# Substitutions in a minibinder against a CtsR family regulator

The target is a CtsR family transcriptional regulator from Eubacteriales: MASKSDYIEQMIKKLLLEHGGYCEISRNAFAEKLNVVPSQISYVIETRFKTQHGYLVESRRGSGGSIRIRRVTNASNAQQLMQLVEYSDTYLGQQEAFIALRSLSEQEIISQKLEQVMRAALSNKSLNFLDSDERDLLRATIFRNMLTSLAALTKEE

The starting design is an 80-residue minibinder: MSAIEKSIEELQRIGEELEKAAEEAGNEKLLRRIRRVRELLDEFAENYYAAGSDSNKYEMYLLAELLIIKMERIAEKFKQ

This is the structural model for those sequences.
Amino acid sequence: MASKSDYIEQMIKKLLLEHGGYCEISRNAFAEKLNVVPSQISYVIETRFKTQHGYLVESRRGSGGSIRIRRVTNASNAQQLMQLVEYSDTYLGQQEAFIALRSLSEQEIISQKLEQVMRAALSNKSLNFLDSDERDLLRATIFRNMLTSLAALTKEE
Amino acid sequence: MSAIEKSIEELQRIGEELEKAAEEAGNEKLLRRIRRVRELLDEFAENYYAAGSDSNKYEMYLLAELLIIKMERIAEKFKQ
């Protein structure tokens, strides 16, 4: 690891990935967890998580103050949907599908209700009348069709 | 080297090993699947390195996780 600042940046990016491009951290608690001083957390956020780097940052007042960081992608919602279609391949497992759908829901590209309906449709339980390979083939086909339709309905923002 | 860069290199190595194993087994269906996933991995790696270190890499982290899961699922086929 090249520096404490690089380490802090990496940990924040990991939190963003785990939570679909959003995280809320307590400066003091996060600094304690990472064994750094709170001012170093502030420095990294102010220098590496700027709007020009594709992030929105909001600080809350008070002794329990928190810092909210949101990833703002350059790709439109439709472009993000089609990227997942491209990488879905001919075979798509249940875990892959669920991870992709959760990411879309966390980024508010689809609603949580829509996520749950799509998970049900693509689940192994729904497709269990097929052998494993056939399930993955059908799941991929349905997934691509659903996301392609969503992309067409989600006009460029 | 970042964690995702190490993962790309490891997946490239695993993909090569899986392809050789599928060829030796004469399993043409699995061989085609492995080759397709290796194409996706190569495309991902090319896009990842072209993006540099800026903020556009968030989407790449998701895609890397999905590719890892694809490789793991393919590897499970050799246990069956």

The site is mostly helical, with a loop from target D89 to G93. It combines the nonpolar surfaces of target Y87 and I99 with acidic residues, including E86, D89, E96, D133 and D136. The binder meets it with its second and third helices.

Every structure and outcome here comes from computational prediction, not from experiment. Each variant is compared with the parent sequence, the best design up to that point. Substitutions are always in the binder.

## L63→P/L66→F

Predicted affinity after L63→P/L66→F stands about level with that of the parent sequence, which is kept. In the third helix, binder P63 still rests on target Q83 and Y87, while F66 trades target E96 and I99 for L84, L92, A100 and F143. The binder shifts, and its L62, E65 and I69 lose packing, so gains and losses may cancel.

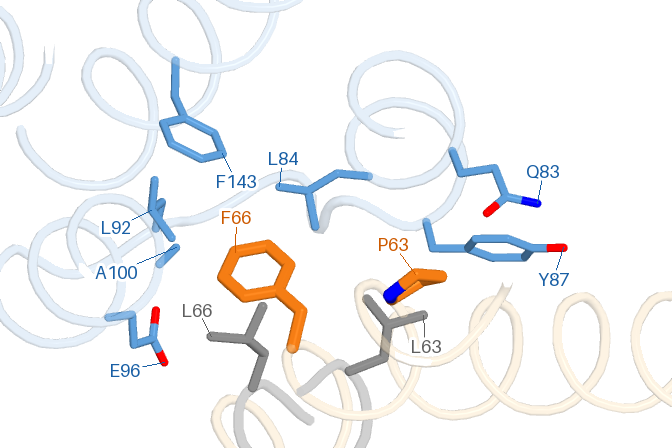
L66→F and L63→P near target Y87, L92 and F143, with old side chains gray, new ones orange and target residues blue. In every panel, a dashed line is a polar contact in that particular model; the discussion ignores those that don't recur across predictions.

## Y58→E/R73→L

Y58→E/R73→L appears, in the model, to impair binding severely, and no reliable complex emerges. In the parent sequence, binder Y58 lies against target R71 and Q107, and binder R73 forms a salt bridge with target D136. Losing either the ring or the positive charge could be responsible.

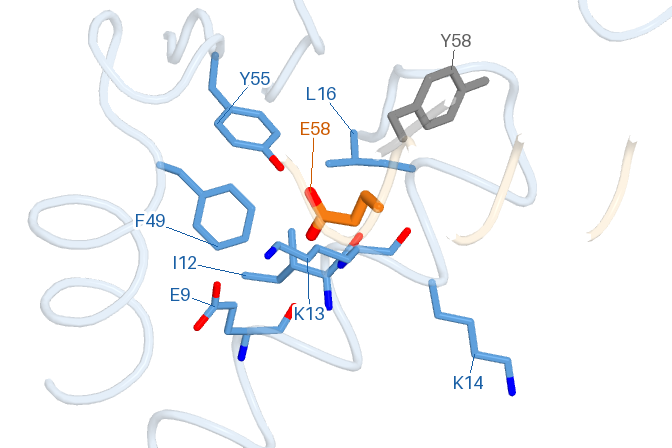
Y58→E overlaid on the parent's pose, with target L16, F49 and Y55.

## F44→Y/E59→K

Following F44→Y/E59→K, the binder is predicted to bind much more weakly. Binder F44, in the second helix, had packed against target Y87 and shared a backbone hydrogen bond with it, whereas binder E59 only grazed the target. The variant's placement is too uncertain to show whether the added hydroxyl or the reversed charge matters.

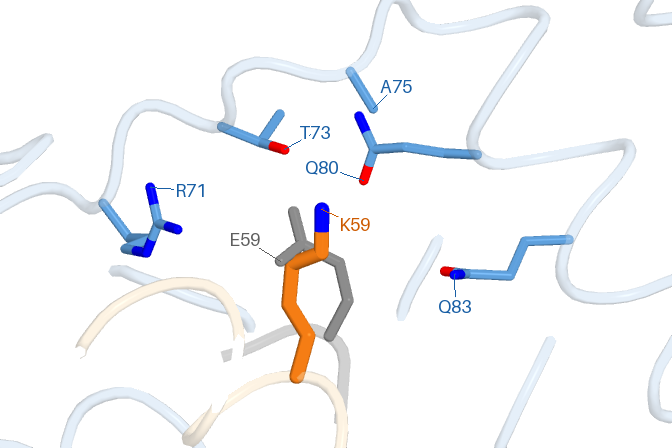
E59→K overlaid on the parent's pose, with target R71, Q80 and Q83.

## L40→K/L62→I/L66→P

Consider L40→K/L62→I/L66→P. Predicted affinity is sharply lowered, with no dependable pose. The three leucines had covered target Y87, S103, and E96 with I99, respectively. Lysine brings charge to a packing position, and proline can distort a helix, although the earlier variant with proline at 63 held level.

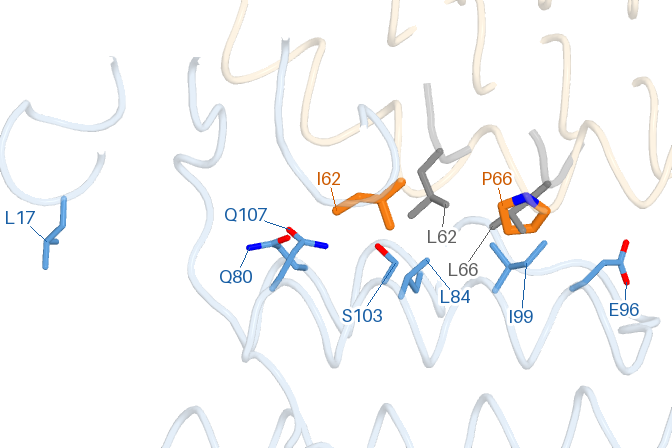
L62→I and L66→P with target L84, E96, I99 and S103.

## L40→F/S55→Y

L40→F/S55→Y is likely a major setback for predicted binding, and the binder finds no settled position. Binder S55, in a loop, had no lasting target contact. A ring at binder position 40 might fit against target Y87 less well than leucine does, but either added bulk could be at fault.

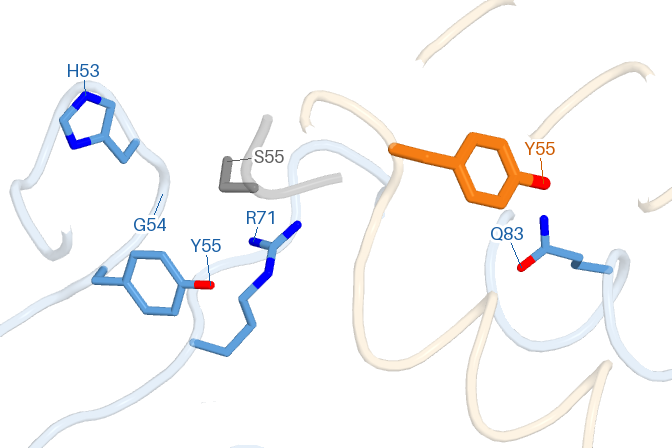
S55→Y overlaid on the parent's pose, with target H53, Y55 and R71.

## E43→Q/L63→I

Predicted affinity after E43→Q/L63→I stands far above that of the parent sequence, and this variant becomes the parent. Binder E43 had placed a negative charge beside target E86. Glutamine, similar in size but neutral, hydrogen-bonds to it instead. Binder I63 keeps leucine's partners, target Q83 and Y87. Relief of repulsion is a plausible explanation, though neither substitution is tested alone.

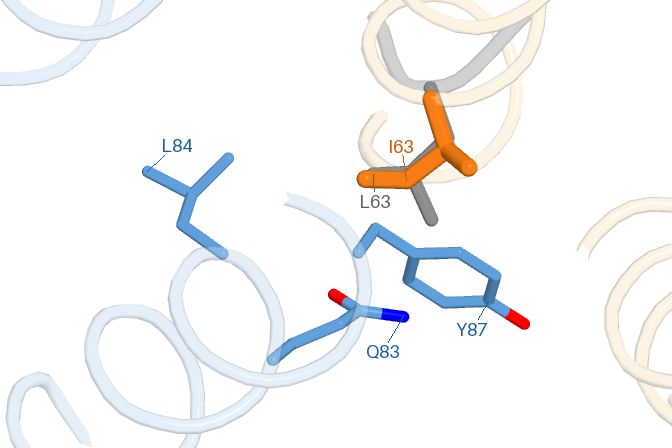
L63→I with target Q83, L84 and Y87.

## R33→Y/I63→V

R33→Y/I63→V appears to impair modelled binding greatly, leaving no trustworthy pose. Binder R33, in the second helix, had lain on target Y91 while pairing with target D133, and tyrosine cannot supply that charge. Valine also offers less surface to target Q83 and Y87.

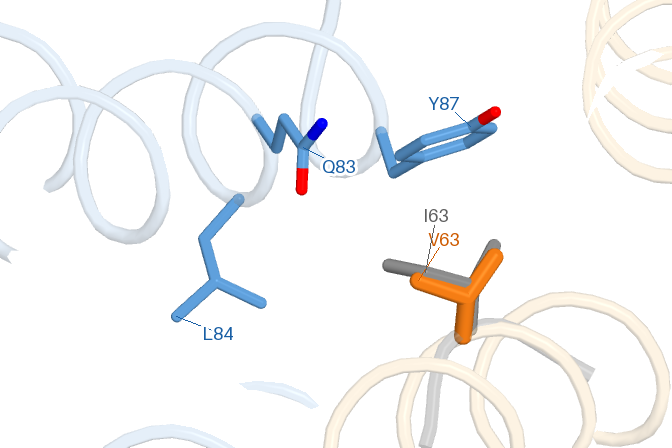
I63→V with target Q83, L84 and Y87.

## E59→L/K70→M

Following E59→L/K70→M, expected binding is far weaker, and the complex is unresolved. Binder K70 had formed a salt bridge with target E96 and hydrogen bonds to the backbone of target S88 and Y91. Methionine has similar reach but no amino group for these bonds. Leucine likewise cannot reproduce the hydrogen bond from binder E59 to target T73.

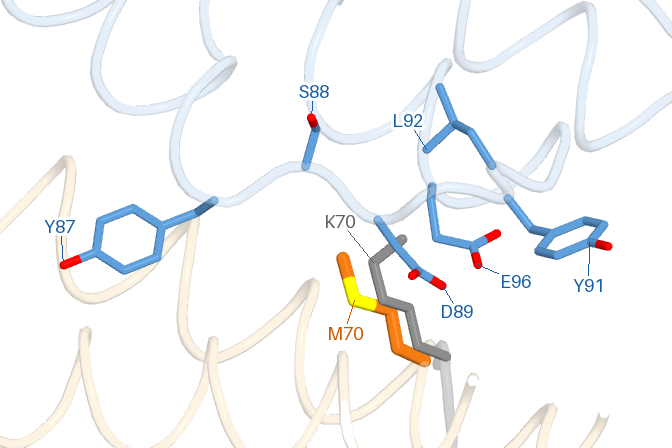
K70→M with target S88, Y91 and E96.

## Y61→D/E65→F

Consider Y61→D/E65→F. Predicted affinity is neither clearly raised nor lowered, so the parent stays. Binder D61 touches target L17 as the tyrosine did, and F65 keeps target I99 while also reaching L17. These third-helix positions seem to tolerate quite different chemistry.

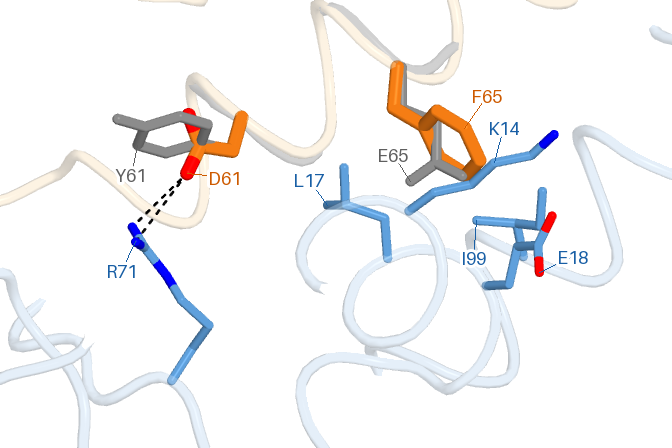
Y61→D and E65→F near target L17 and I99, with the parent overlaid on the new pose.

## S55→D/L62→F/K70→F

S55→D/L62→F/K70→F is likely a large step back in predicted binding, with no credible pose. Binder position 70 again loses its amino group, while a ring replaces L62, which had nestled against target L84 and S103. Lost polar bonds, crowding or the new loop charge could each contribute.

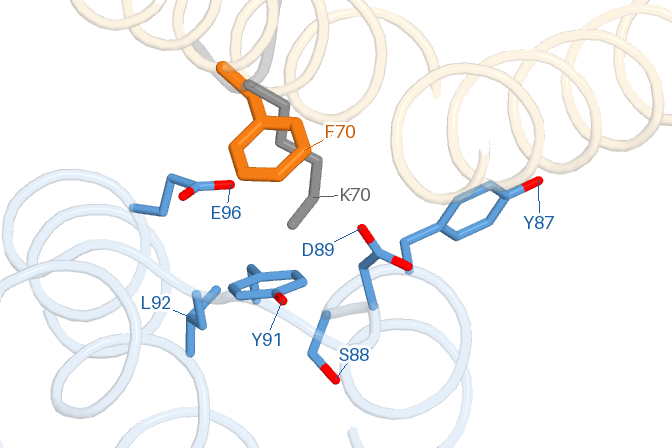
K70→F overlaid on the parent's pose, with target S88, Y91 and E96.

## R33→L/L40→K/E59→K

Computed affinity after R33→L/L40→K/E59→K stands far below that of the parent sequence. Binder L33 makes no steady contact, giving up target Y91 and D133. Binder K40 hydrogen-bonds to the backbone of target E86 but leaves target Y87, as does binder F44. Binder K59 loses the bond to target T73. The second helix seems to surrender much of its grip.

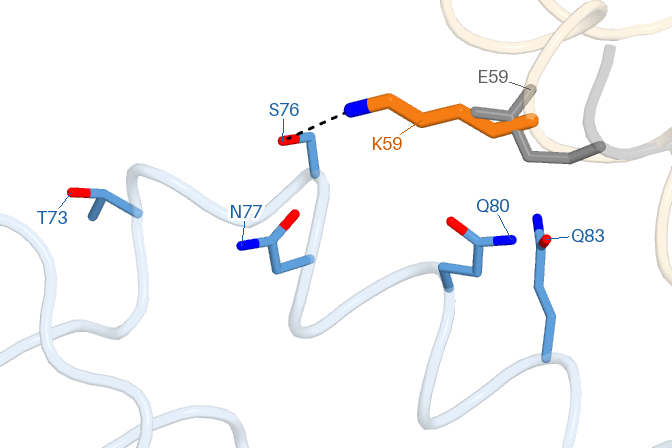
E59→K with target T73, Q80 and Q83.

## L66→I

L66→I appears to improve predicted binding, and it is carried forward. Binder I66 keeps target I99 but no longer packs against target E96. Binder L62 now also reaches target I99, and binder R73 pairs with target E96, while binder E59 loses its bond to target T73. This lone substitution earns the credit, perhaps because its branched shape lets neighbouring side chains settle better.

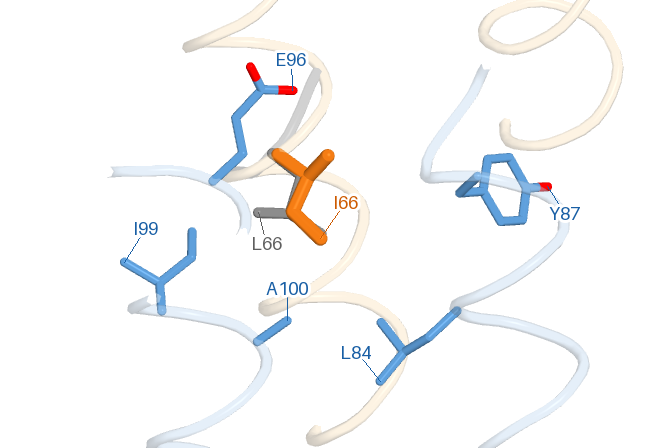
L66→I with target E96, I99 and A100.

## K29→L/Q43→Y/K77→Y

Following K29→L/Q43→Y/K77→Y, the binder is predicted to bind far more weakly. Binder Y43 retains the hydrogen bond to target E86 and adds packing against it and target Y87. However, both lysines had formed salt bridges with target D133, and their replacements make little or no contact. The lost charge pairing probably outweighs the added packing.

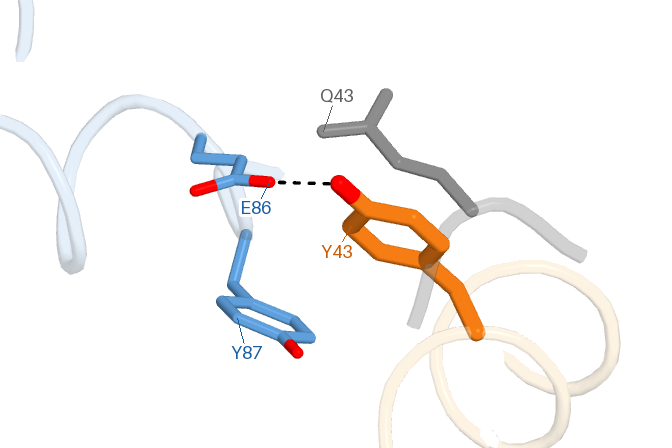
Q43→Y with target E86 and Y87.

## D42→E/E59→Q/I69→L

Consider D42→E/E59→Q/I69→L. Predicted affinity is raised, and all three substitutions join the parent sequence. Binder E59 had simply rested against target Q80. Glutamine, whose amide can donate hydrogen bonds, adds bonds to the backbone of target Q80 and to target Q83. Binder L69 keeps target Q95 and E96 and extends to I99, while binder R73 exchanges target E96 for S132. Position 42 stays off the interface, so 59 and 69 are the likelier contributors.

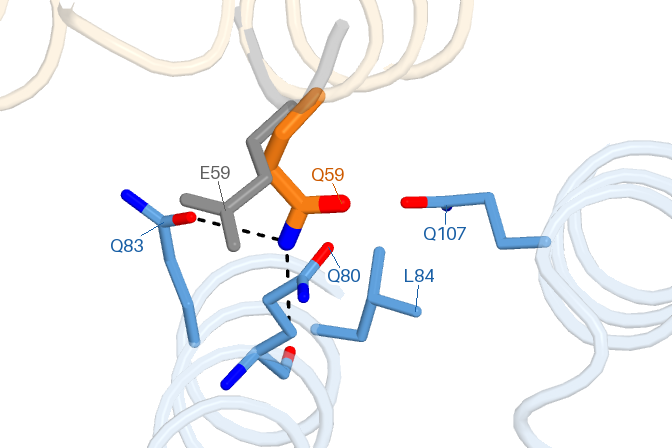
E59→Q near target Q80 and Q83, with the parent overlaid on the new pose.

## F44→R/D54→L/N56→H

F44→R/D54→L/N56→H is likely a serious setback for modelled binding. Binder R44 still touches target Y87, but the backbone hydrogen bond is gone. In the loop, binder H56 lacks asparagine's bond to target Q80, and position 54 remains out of contact. Binder Y58 also leaves target S103 and E106, suggesting that this end of the interface loosens.

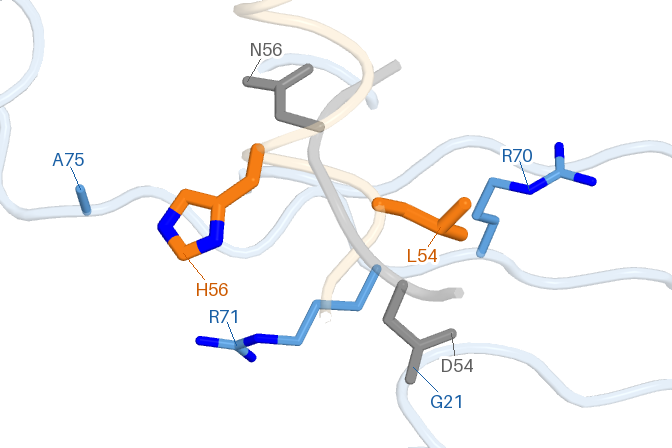
D54→L and N56→H near target R71 and A75, with the parent overlaid on the new pose.

## K29→V/N56→F/I63→F

Predicted affinity after K29→V/N56→F/I63→F stands below that of the parent sequence. Binder V29 forfeits the salt bridge with target D133, and F56 the hydrogen bond to target Q80. Binder F63 adds target L84, but binder L40 leaves target Y87, and binder F44 and Q59 lose backbone hydrogen bonds. The larger ring may displace its neighbours.

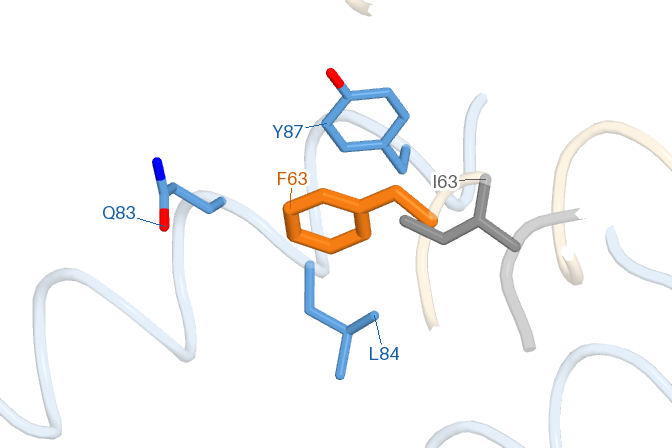
I63→F with target Q83, L84 and Y87.

## E46→A/E65→D

E46→A/E65→D appears to have little effect on predicted binding, and the parent is retained. Binder position 46 has no steady contact either way, and the shorter D65 only brushes target I99. Packing from position 65 therefore seems to contribute little.

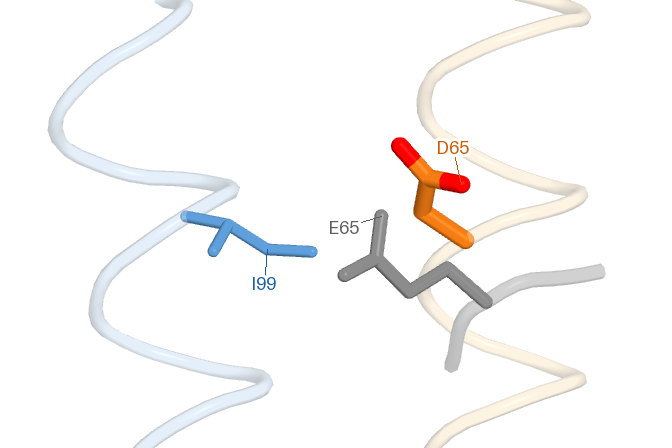
E65→D with target I99.

## R33→W/Q59→N/K70→R

Following R33→W/Q59→N/K70→R, computed binding is much weaker. Binder W33 keeps target Y91 but loses the salt bridges to target D133 and D136. Binder N59 preserves glutamine's hydrogen bonds. Binder R70 still pairs with target E96 and adds D89, though its backbone bond moves from target Y91 to Y87. Binder Y58 leaves target S103 and E106. The missing charge at 33 is a reasonable suspect, but it is not isolated.

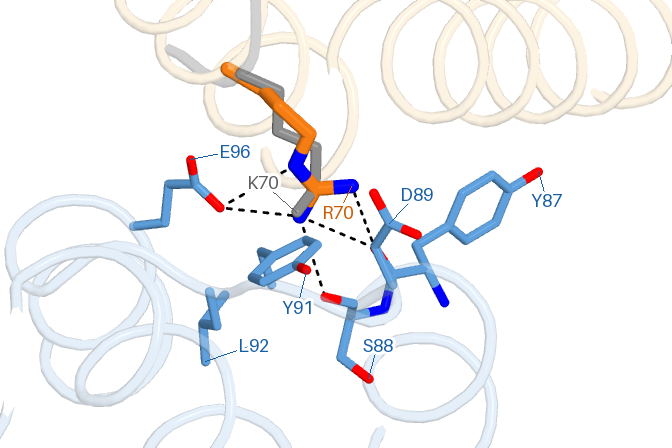
K70→R near target S88, D89 and E96, with the parent overlaid on the new pose.

## The resulting design

The best design carries D42→E/E43→Q/E59→Q/L63→I/L66→I/I69→L: MSAIEKSIEELQRIGEELEKAAEEAGNEKLLRRIRRVRELLEQFAENYYAAGSDSNKYQMYLIAEILILKMERIAEKFKQ

It is predicted to bind far better than the starting design, and its interface is modelled with confidence.

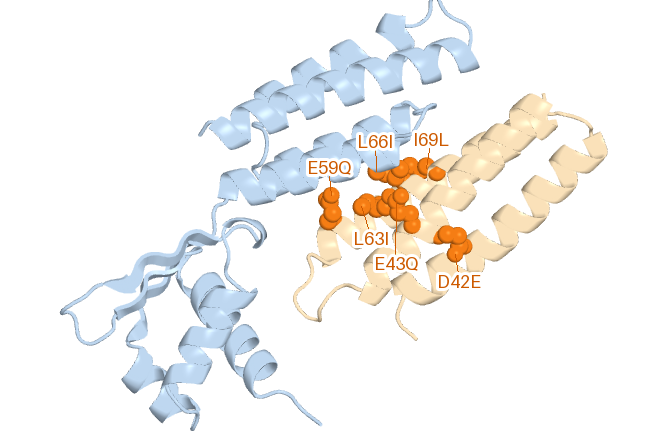
The whole complex, with the target pale blue, the binder pale orange and side chains changed from the start as orange spheres.

## What this target wants from a binder

The predictions favor nonpolar packing bordered by well-placed polar groups. Binder L40, F44 and I63 cover target Y87, while binder L62, I66 and L69 gather around target I99. Only isoleucine at 66 is supported by a single substitution, so the other preferences are inferred from combinations.

Positive side chains suit the target's acidic residues. Binder K29, R33, R73 and K77 serve target D133 and D136, and binder K70 links target E96 with the nearby backbone. Every variant replacing one of these fares worse, even the one with arginine at 70.

Neutral amides are favored at binder position 43, facing target E86, and at 56 and 59, facing target Q80 and Q83. Binder Y58 is worth keeping against target S103 and E106, whereas positions 46, 61 and 65 look permissive.

The predictions argue against placing an acid beside target E86, trading salt bridges for hydrophobic bulk, or putting charged residues at binder positions 40 and 44.